# Substitutions in a nanobody directed at a bacterial SHSP domain

The binder covers a set of β-strands and an adjoining charged loop on its target, a bacterial SHSP domain-containing protein.

Target sequence: MRGDPLWWMWAEACEMLRRAERLERHFFVPAAAREQSGWEPPVDVLEANGRIAITVALPGVRREDVGLGIEDDVLVITGERRPPRGLATARLVRMEIPFGRFVRRIRLPPGSWRLLHTEYADGCLSIVMERL

Starting nanobody: DVQLQASGGGSVQAGGSLRLSCVASQNIAGFINLGWYRQVPGSQRERVALIFVGELDYAGSVEGRFTISRDNAKNSIYLQMNNLKPEDSAVYYCRAKSARTYWGQGTQVTVSS

Structure prediction before any mutation:
């Protein structure tokens, strides 16, 4: 017997987190392979029912500055976030949101996939891929 | 690489119409970001119209007068320009964006009073 119910809940939560980390590593190109250009937007990747849902955080990025392509089995999100307004007339205190050119590469799992849906809203690019 | 060939420019009287065409050398069905830009001498190239993720987006100065569309079977992007004004005079460029950005060579539009 594993112990009291609270311990079981903690163990299950930890396993869910480890599972999510394994999925993240499975879907993403290593950081060293991504060092050749720009900043890398954060992403969430979820998989269920033969579909992969990807959310890419592109705060303040204009629609015209967003590109999406597929190179082999890798989704490539590219573009540019323009410099913050007022930078020339203000003292920089903290800057954590990168600007300039960006590239994010996301490797799809083995198999055949098609683009089912894309949406750009609330500073996020949403992509749904469906397994054939 | 995708090569883009823009055409359909010309001279027209104010209030007139023109239809610009942009033919791609390859299949563009998978592109989520297609558009038309324009540039007057001495200014930066500016967005006129986009097809982005299936939604149409227009510069405020052309909304209601210009219509962007695509024909995937012909690998083409179009800009229907109605009720043209002298301030619409510019070189118009088509653009396709994937992992890379591709530009057409431009077509001149001149609107006379």
């Amino acid at each position: 017997m594993r112990g009291d119910p609270l311990w079981w809940m903690w163990a299950e939560a930890c396993e869910m987190l480890r599972r999510a980390e394994r999925l993240e590593r499975h879907f993403f190109v290593p950081a060293a392979a991504r060092e050749q250009s720009g900043w890398e937007p954060p992403v969430d990747v979820l998989e269920a029912n033969g579909r992969i849902a990807i959310t890419v955080a592109l705060p303040g990025v204009r629609r015209e500055d967003v590109g999406l392509g597929i190179e082999d089995d890798v989704l490539v999100i590219t573009g540019e976030r323009r410099p913050p307004r007022g930078l020339a007339t203000a003292r920089l205190v903290r800057m954590e949101i990168p600007f300039g050119r960006f590239v994010r590469r996301i490797r799809l799992p083995p198999g055949s996939w098609r683009l089912l849906h894309t949406e750009y809203a609330d500073g996020c690019l949403s992509i749904v891929m469906e397994r054939l | 690489d995708v090569q883009l060939q823009a055409s359909g420019g010309g001279s027209v009287q104010a209030g007139g119409s023109l239809r610009l065409s942009c033919v791609a050398s390859q299949n563009i069905a998978g592109f989520i970001n297609l558009g038309w830009y324009r540039q007057v001498p001495g200014s930066q190239r500016e967005r006129v119209a986009l097809i982005f993720v299936g939604e149409l987006d227009y510069a405020g100065s052309v909304e209601g007068r210009f219509t962007i569309s695509r024909d995937n079977a012909k690998n083409s992007i179009y800009l229907q320009m109605n009720n043209l004004k002298p301030e619409d005079s510019a070189v118009y460029y088509c653009r396709a964006k994937s992992a890379r950005t591709y530009w057409g060579q431009g077509t001149q539009v001149t609107v006379s009073s």

Residues are numbered sequentially along each chain, not by an antibody scheme. The target's loop comprises Arg63, Glu64 and Asp65, and the strand surface lies within residues 66–79 and 115–125. All structures and outcomes here are computed predictions, plausible but untested by experiment. Each variant is made from the baseline, the best design up to that point.

## Glutamate in place of Asp57

In the starting binder, Asp57 of CDR2 only grazes target Arg63. Under the glutamate substitution, predicted affinity goes up, and this variant becomes the baseline.

Glu57 forms a salt bridge with Arg63, as binder Glu55 already does. The extra methylene probably brings the carboxylate within reach. The gain comes despite the loss of a salt bridge between binder Arg47 and target Glu64.

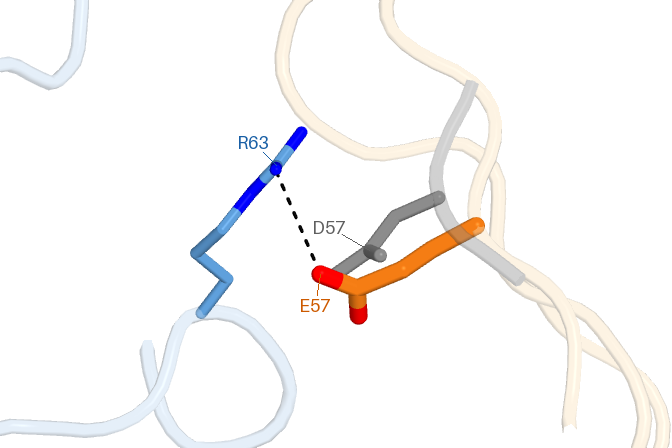
Glutamate (orange) in place of Asp57 (gray), with target Arg63 in blue. Throughout, dashed lines are the polar contacts of just the one model drawn; the discussion ignores those that don't recur across predictions.

## Phenylalanine in place of Leu50, glutamine in place of Ser98

Leu50 of CDR2 rests against target Arg63 and Glu64, while Ser98 of CDR3 makes backbone hydrogen bonds with target Leu68 and Thr78. The predicted outcome for engagement of the target is a large loss, and the baseline stands.

Phe50 touches the same loop residues, and Gln98 lies against Leu68 while keeping the Thr78 bond. Target Glu64 loses a hydrogen bond from binder Tyr37 and pairs with Arg47 again. Added bulk at either position may be responsible.

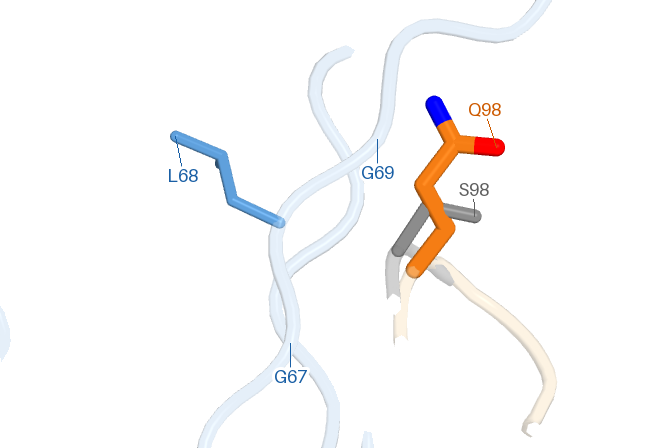
Glutamine in place of Ser98, with target Gly67, Leu68 and Gly69.

## Arginine in place of Gly30, threonine in place of Leu50

Gly30 of CDR1 brushes target Leu115, and Leu50 meets target Arg63 and Glu64. Compared with the baseline, this variant is predicted to be far worse, and it is set aside.

Arg30 finds no lasting partner, and Thr50 scarcely reaches Glu64, which again exchanges binder Tyr37 for Arg47. A small polar residue probably covers the loop poorly, although the arginine may also contribute.

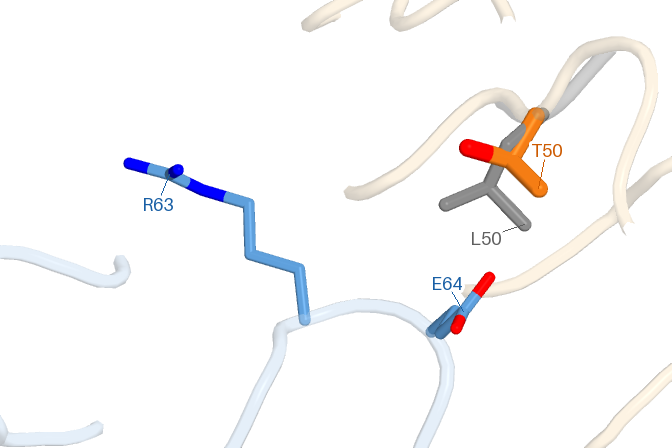
Threonine in place of Leu50, with target Arg63 and Glu64.

## Asparagine in place of Gly30, isoleucine in place of Val53

Gly30 has only marginal contact with target Leu115, and Val53 of CDR2 sits on target Thr118 and Glu119. When both substitutions are applied, binding is expected to strengthen, and both enter the baseline.

Ile53 extends its contact to target Tyr120, whereas Asn30 still only skims Leu115. The larger nonpolar surface at position 53 is the likelier cause, but neither substitution is tested alone.

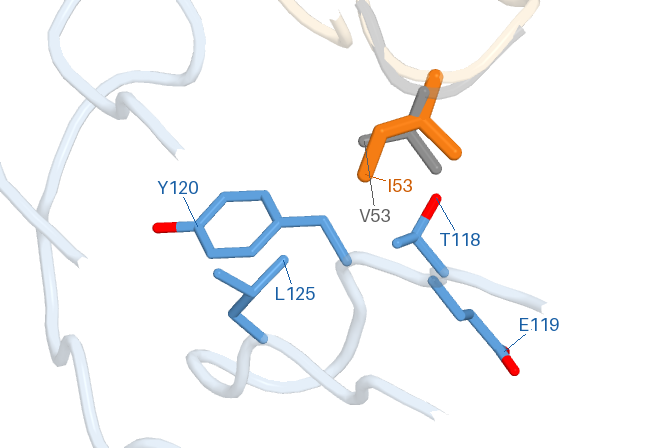
Isoleucine in place of Val53, with target Thr118, Glu119, Tyr120 and Leu125.

## Phenylalanine in place of Leu50

Here only Leu50, which lies against target Arg63 and Glu64, is changed. Bearing phenylalanine, the binder is predicted to bind less strongly, so leucine stays.

The ring meets the same two residues. Binder Asn30 settles against target Leu115 and the Arg47 salt bridge returns, so the contacts do not explain the decline. An aromatic ring may simply fit less well. The larger loss in the earlier pair suggests that Gln98 carries its own cost, although the baselines differ.

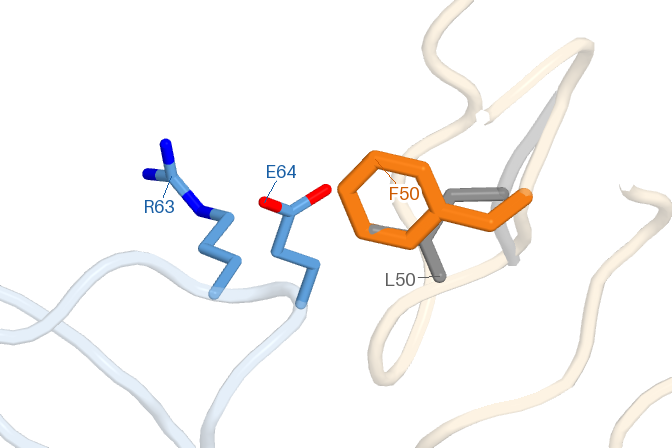
Phenylalanine in place of Leu50, with target Arg63 and Glu64.

## Methionine in place of Ile32, leucine in place of Phe52

Ile32 of CDR1 contacts target Leu68, and Phe52 of CDR2 nestles among target Arg63, Val66 and Tyr120. Under these substitutions, predicted affinity drops sharply, and neither is kept.

The binder can no longer be placed reliably, so new contacts cannot be assigned. Both replacements are hydrophobic, which suggests that side-chain shape matters at one or both sites.

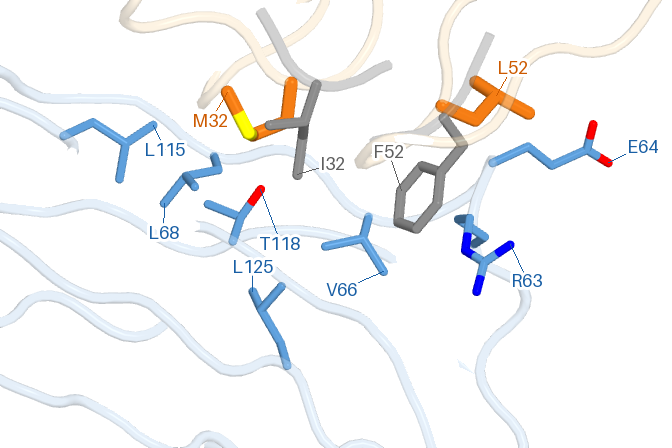
Methionine in place of Ile32 and leucine in place of Phe52, with target residues including Arg63, Val66 and Leu68.

## Arginine in place of Leu50, lysine in place of Arg95

Leu50 covers target Arg63 and Glu64, and Arg95 of CDR3 donates a hydrogen bond to the Glu64 backbone. The computed outcome for engagement is a severe loss, leaving the baseline unchanged.

No well-defined complex emerges. Arg50 would put positive charge beside target Arg63, and the shorter lysine may miss the backbone, but these possible effects cannot be separated.

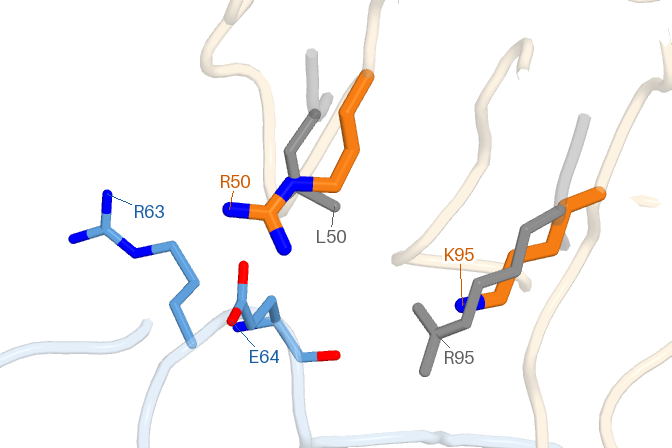
Arginine in place of Leu50 and lysine in place of Arg95, with target Arg63 and Glu64.

## Arginine in place of Lys97

Lys97 of CDR3 runs along target Asp65, Val66 and Gly67. Against the baseline, the arginine variant is predicted to be about equivalent, and lysine is retained.

Arg97 still touches Asp65 and Gly67 and adds a hydrogen bond to the Glu64 backbone. However, it leaves Val66, and binder Ser98 loses its bond to target Thr78. These changes plausibly cancel.

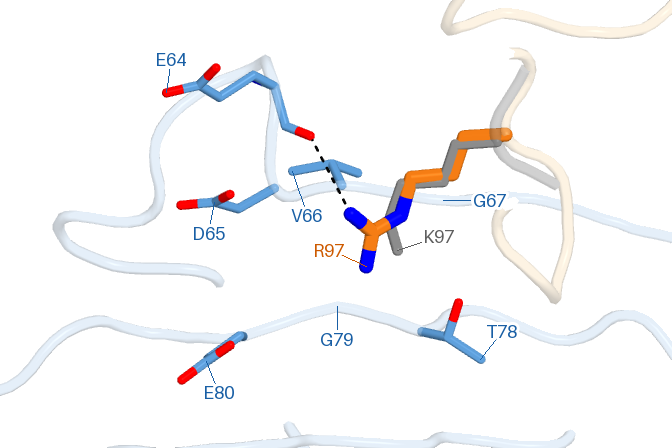
Arginine in place of Lys97, with target residues including Glu64, Asp65, Val66, Gly67 and Thr78.

## Proline in place of Asn33

Asn33 of CDR1 hydrogen-bonds to the target backbone at Arg63, Glu64 and Val66. When proline is introduced, binding is expected to weaken greatly, and the variant is dropped.

The binder's position becomes uncertain. Proline cannot donate hydrogen bonds and restricts the main chain, so it probably removes this network and may also distort CDR1.

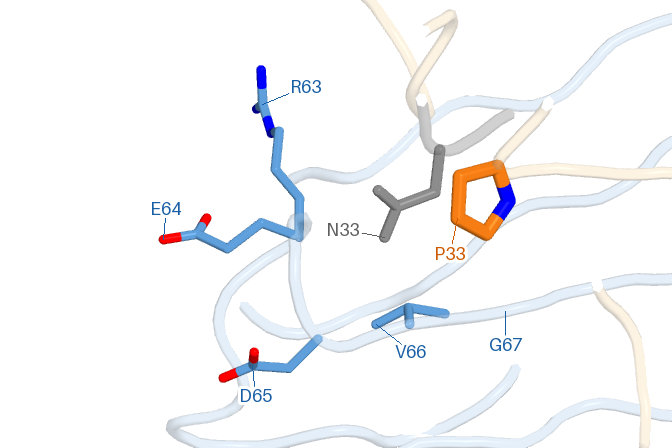
Proline in place of Asn33, with target Arg63 through Gly67.

## Isoleucine in place of Leu50

This variant exchanges Leu50, beside target Arg63 and Glu64, for its isomer. Bearing isoleucine, the binder is predicted to bind with about the same strength, and the baseline keeps leucine.

Ile50 preserves both contacts, and binder Arg47 comes to rest on Glu64. The site appears to accept either branching pattern in an aliphatic side chain of this size.

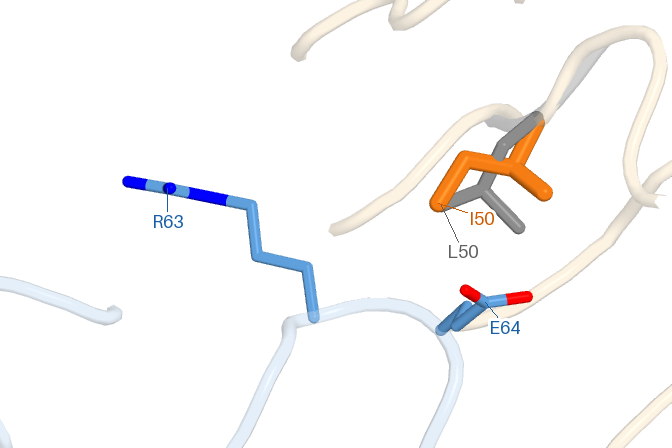
Isoleucine in place of Leu50, with target Arg63 and Glu64.

## Proline in place of Ile32

Ile32 makes a hydrophobic contact with target Leu68. Under the proline substitution, modelled affinity falls steeply, and the baseline stands.

Pro32 still touches Leu68, and binder Arg47 gains contact with Glu64. However, binder Ile53, Lys97 and Ser98 lose their respective interactions with target Tyr120, Asp65 and Thr78. Such scattered losses suggest that a constrained CDR1 changes how the whole binder sits.

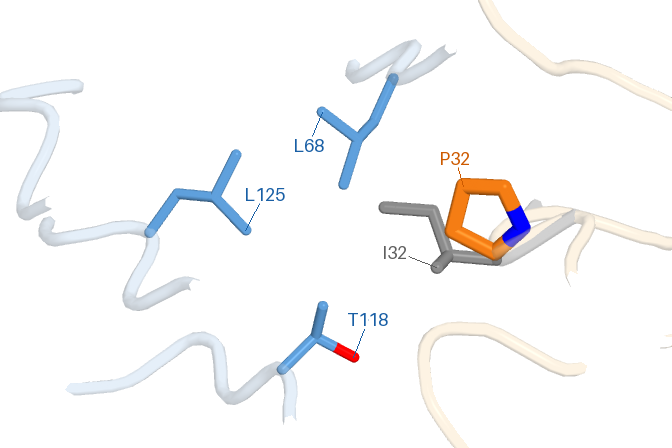
Proline in place of Ile32, with target Leu68, Thr118 and Leu125.

## Tyrosine in place of Ile32

The same isoleucine, next to target Leu68, now gives way to an aromatic residue. The predicted outcome for engagement is a large loss, so isoleucine remains.

Tyr32 reaches target Leu115 as well as Leu68, and Arg47 again meets Glu64, but binder Ile53 parts from target Glu119 and Tyr120. The bulky ring may lift CDR2 away from that strand.

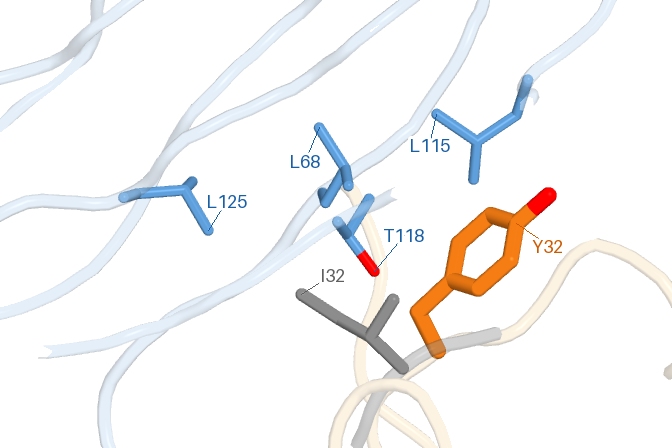
Tyrosine in place of Ile32, with target Leu68, Leu115, Thr118 and Leu125.

## Methionine in place of Arg95

Arg95 bonds to the backbone of target Glu64. Relative to the baseline, the methionine variant is computed to be much worse and is not carried forward.

Met95 makes no stable target contact. Binder Tyr37 also loses its hydrogen bond to Glu64, and the returning Arg47 salt bridge does not appear to compensate. The guanidinium of Arg95 probably helps anchor the loop, which a nonpolar thioether cannot do.

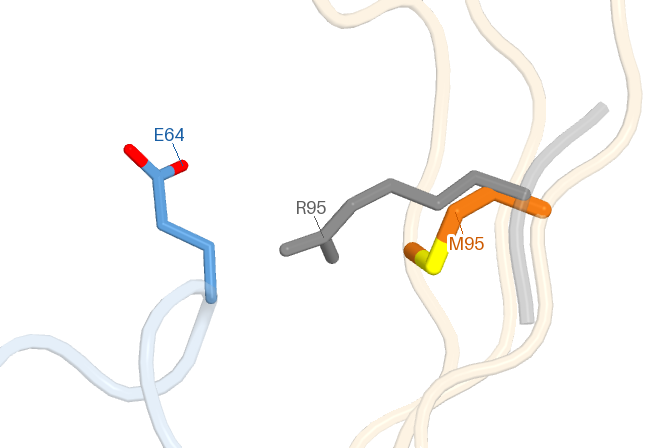
Methionine in place of Arg95, with target Glu64.

## Alanine in place of Ser98

Ser98 uses its backbone to bond with target Leu68 and Thr78. When alanine is introduced, binding is expected to strengthen, and this variant becomes the baseline.

Of those two bonds, Ala98 keeps the one to Thr78, while neighboring Ala99 loses its own bond to that residue. Binder Asn30 closes onto target Leu115, and Arg47 regains its salt bridge with Glu64. Both gains also occur with Phe50, so they do not by themselves explain the result. A small nonpolar group may suit the space beside the strand.

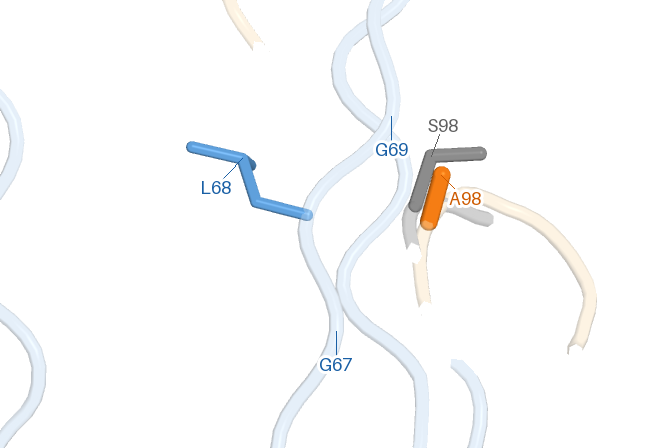
Alanine in place of Ser98, with target Gly67, Leu68 and Gly69.

## Tyrosine in place of Asn33, lysine in place of Arg95

Both original residues bond to the target backbone, Asn33 at Arg63, Glu64 and Val66, and Arg95 at Glu64. Bearing these substitutions, the binder is predicted to bind far less strongly, and neither is adopted.

No dependable binding arrangement is found. Tyrosine is probably too large to reproduce the asparagine's bonds, and lysine lacks arginine's reach, but their separate contributions are unknown.

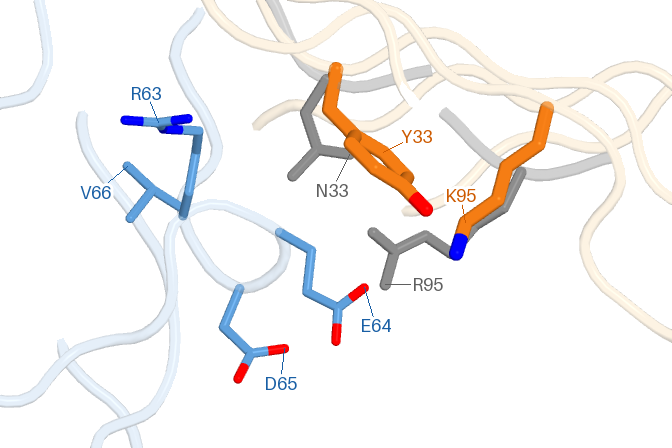
Tyrosine in place of Asn33 and lysine in place of Arg95, with target Arg63 through Val66.

## The design with Asn30, Ile53, Glu57 and Ala98

The best design overall has asparagine in place of Gly30, isoleucine in place of Val53, glutamate in place of Asp57 and alanine in place of Ser98. It is predicted to be far better than the starting nanobody, and its interface is modelled with confidence.

Final sequence: DVQLQASGGGSVQAGGSLRLSCVASQNIANFINLGWYRQVPGSQRERVALIFIGELEYAGSVEGRFTISRDNAKNSIYLQMNNLKPEDSAVYYCRAKAARTYWGQGTQVTVSS

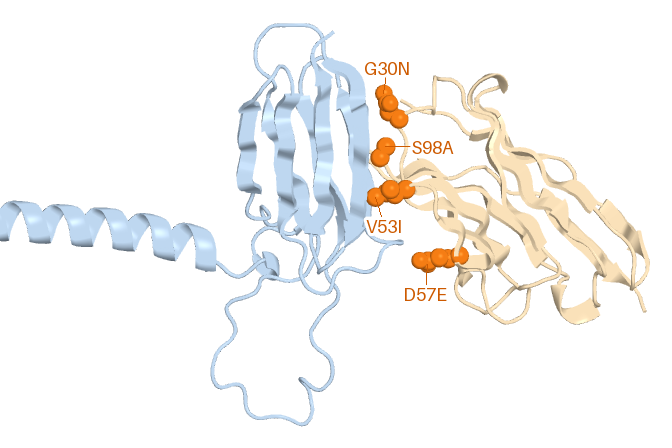
The final complex, with the target pale blue, the binder pale orange and the substituted side chains as orange spheres.

## What the target wants from a binder

Around the target's charged loop, the predictions favor binder Asn33 and Arg95 for hydrogen bonds to the backbone, and a glutamate at position 57 to join Glu55 at target Arg63. Leucine or isoleucine suits position 50, and lysine or arginine suits position 97. The salt bridge from binder Arg47 accompanies both gains and losses, making it a poor guide.

On the strands, they favor binder Ile32 against target Leu68 and a small alanine at position 98. Ile53, supported only in combination with Asn30, joins Phe52 against target Tyr120.

They disfavor proline at binder positions 32 and 33, tyrosine at 32, phenylalanine at 50 and methionine at 95. Paired substitutions also argue, less directly, against polar or charged residues at 50, glutamine at 98, lysine at 95 and removal of the Phe52 ring.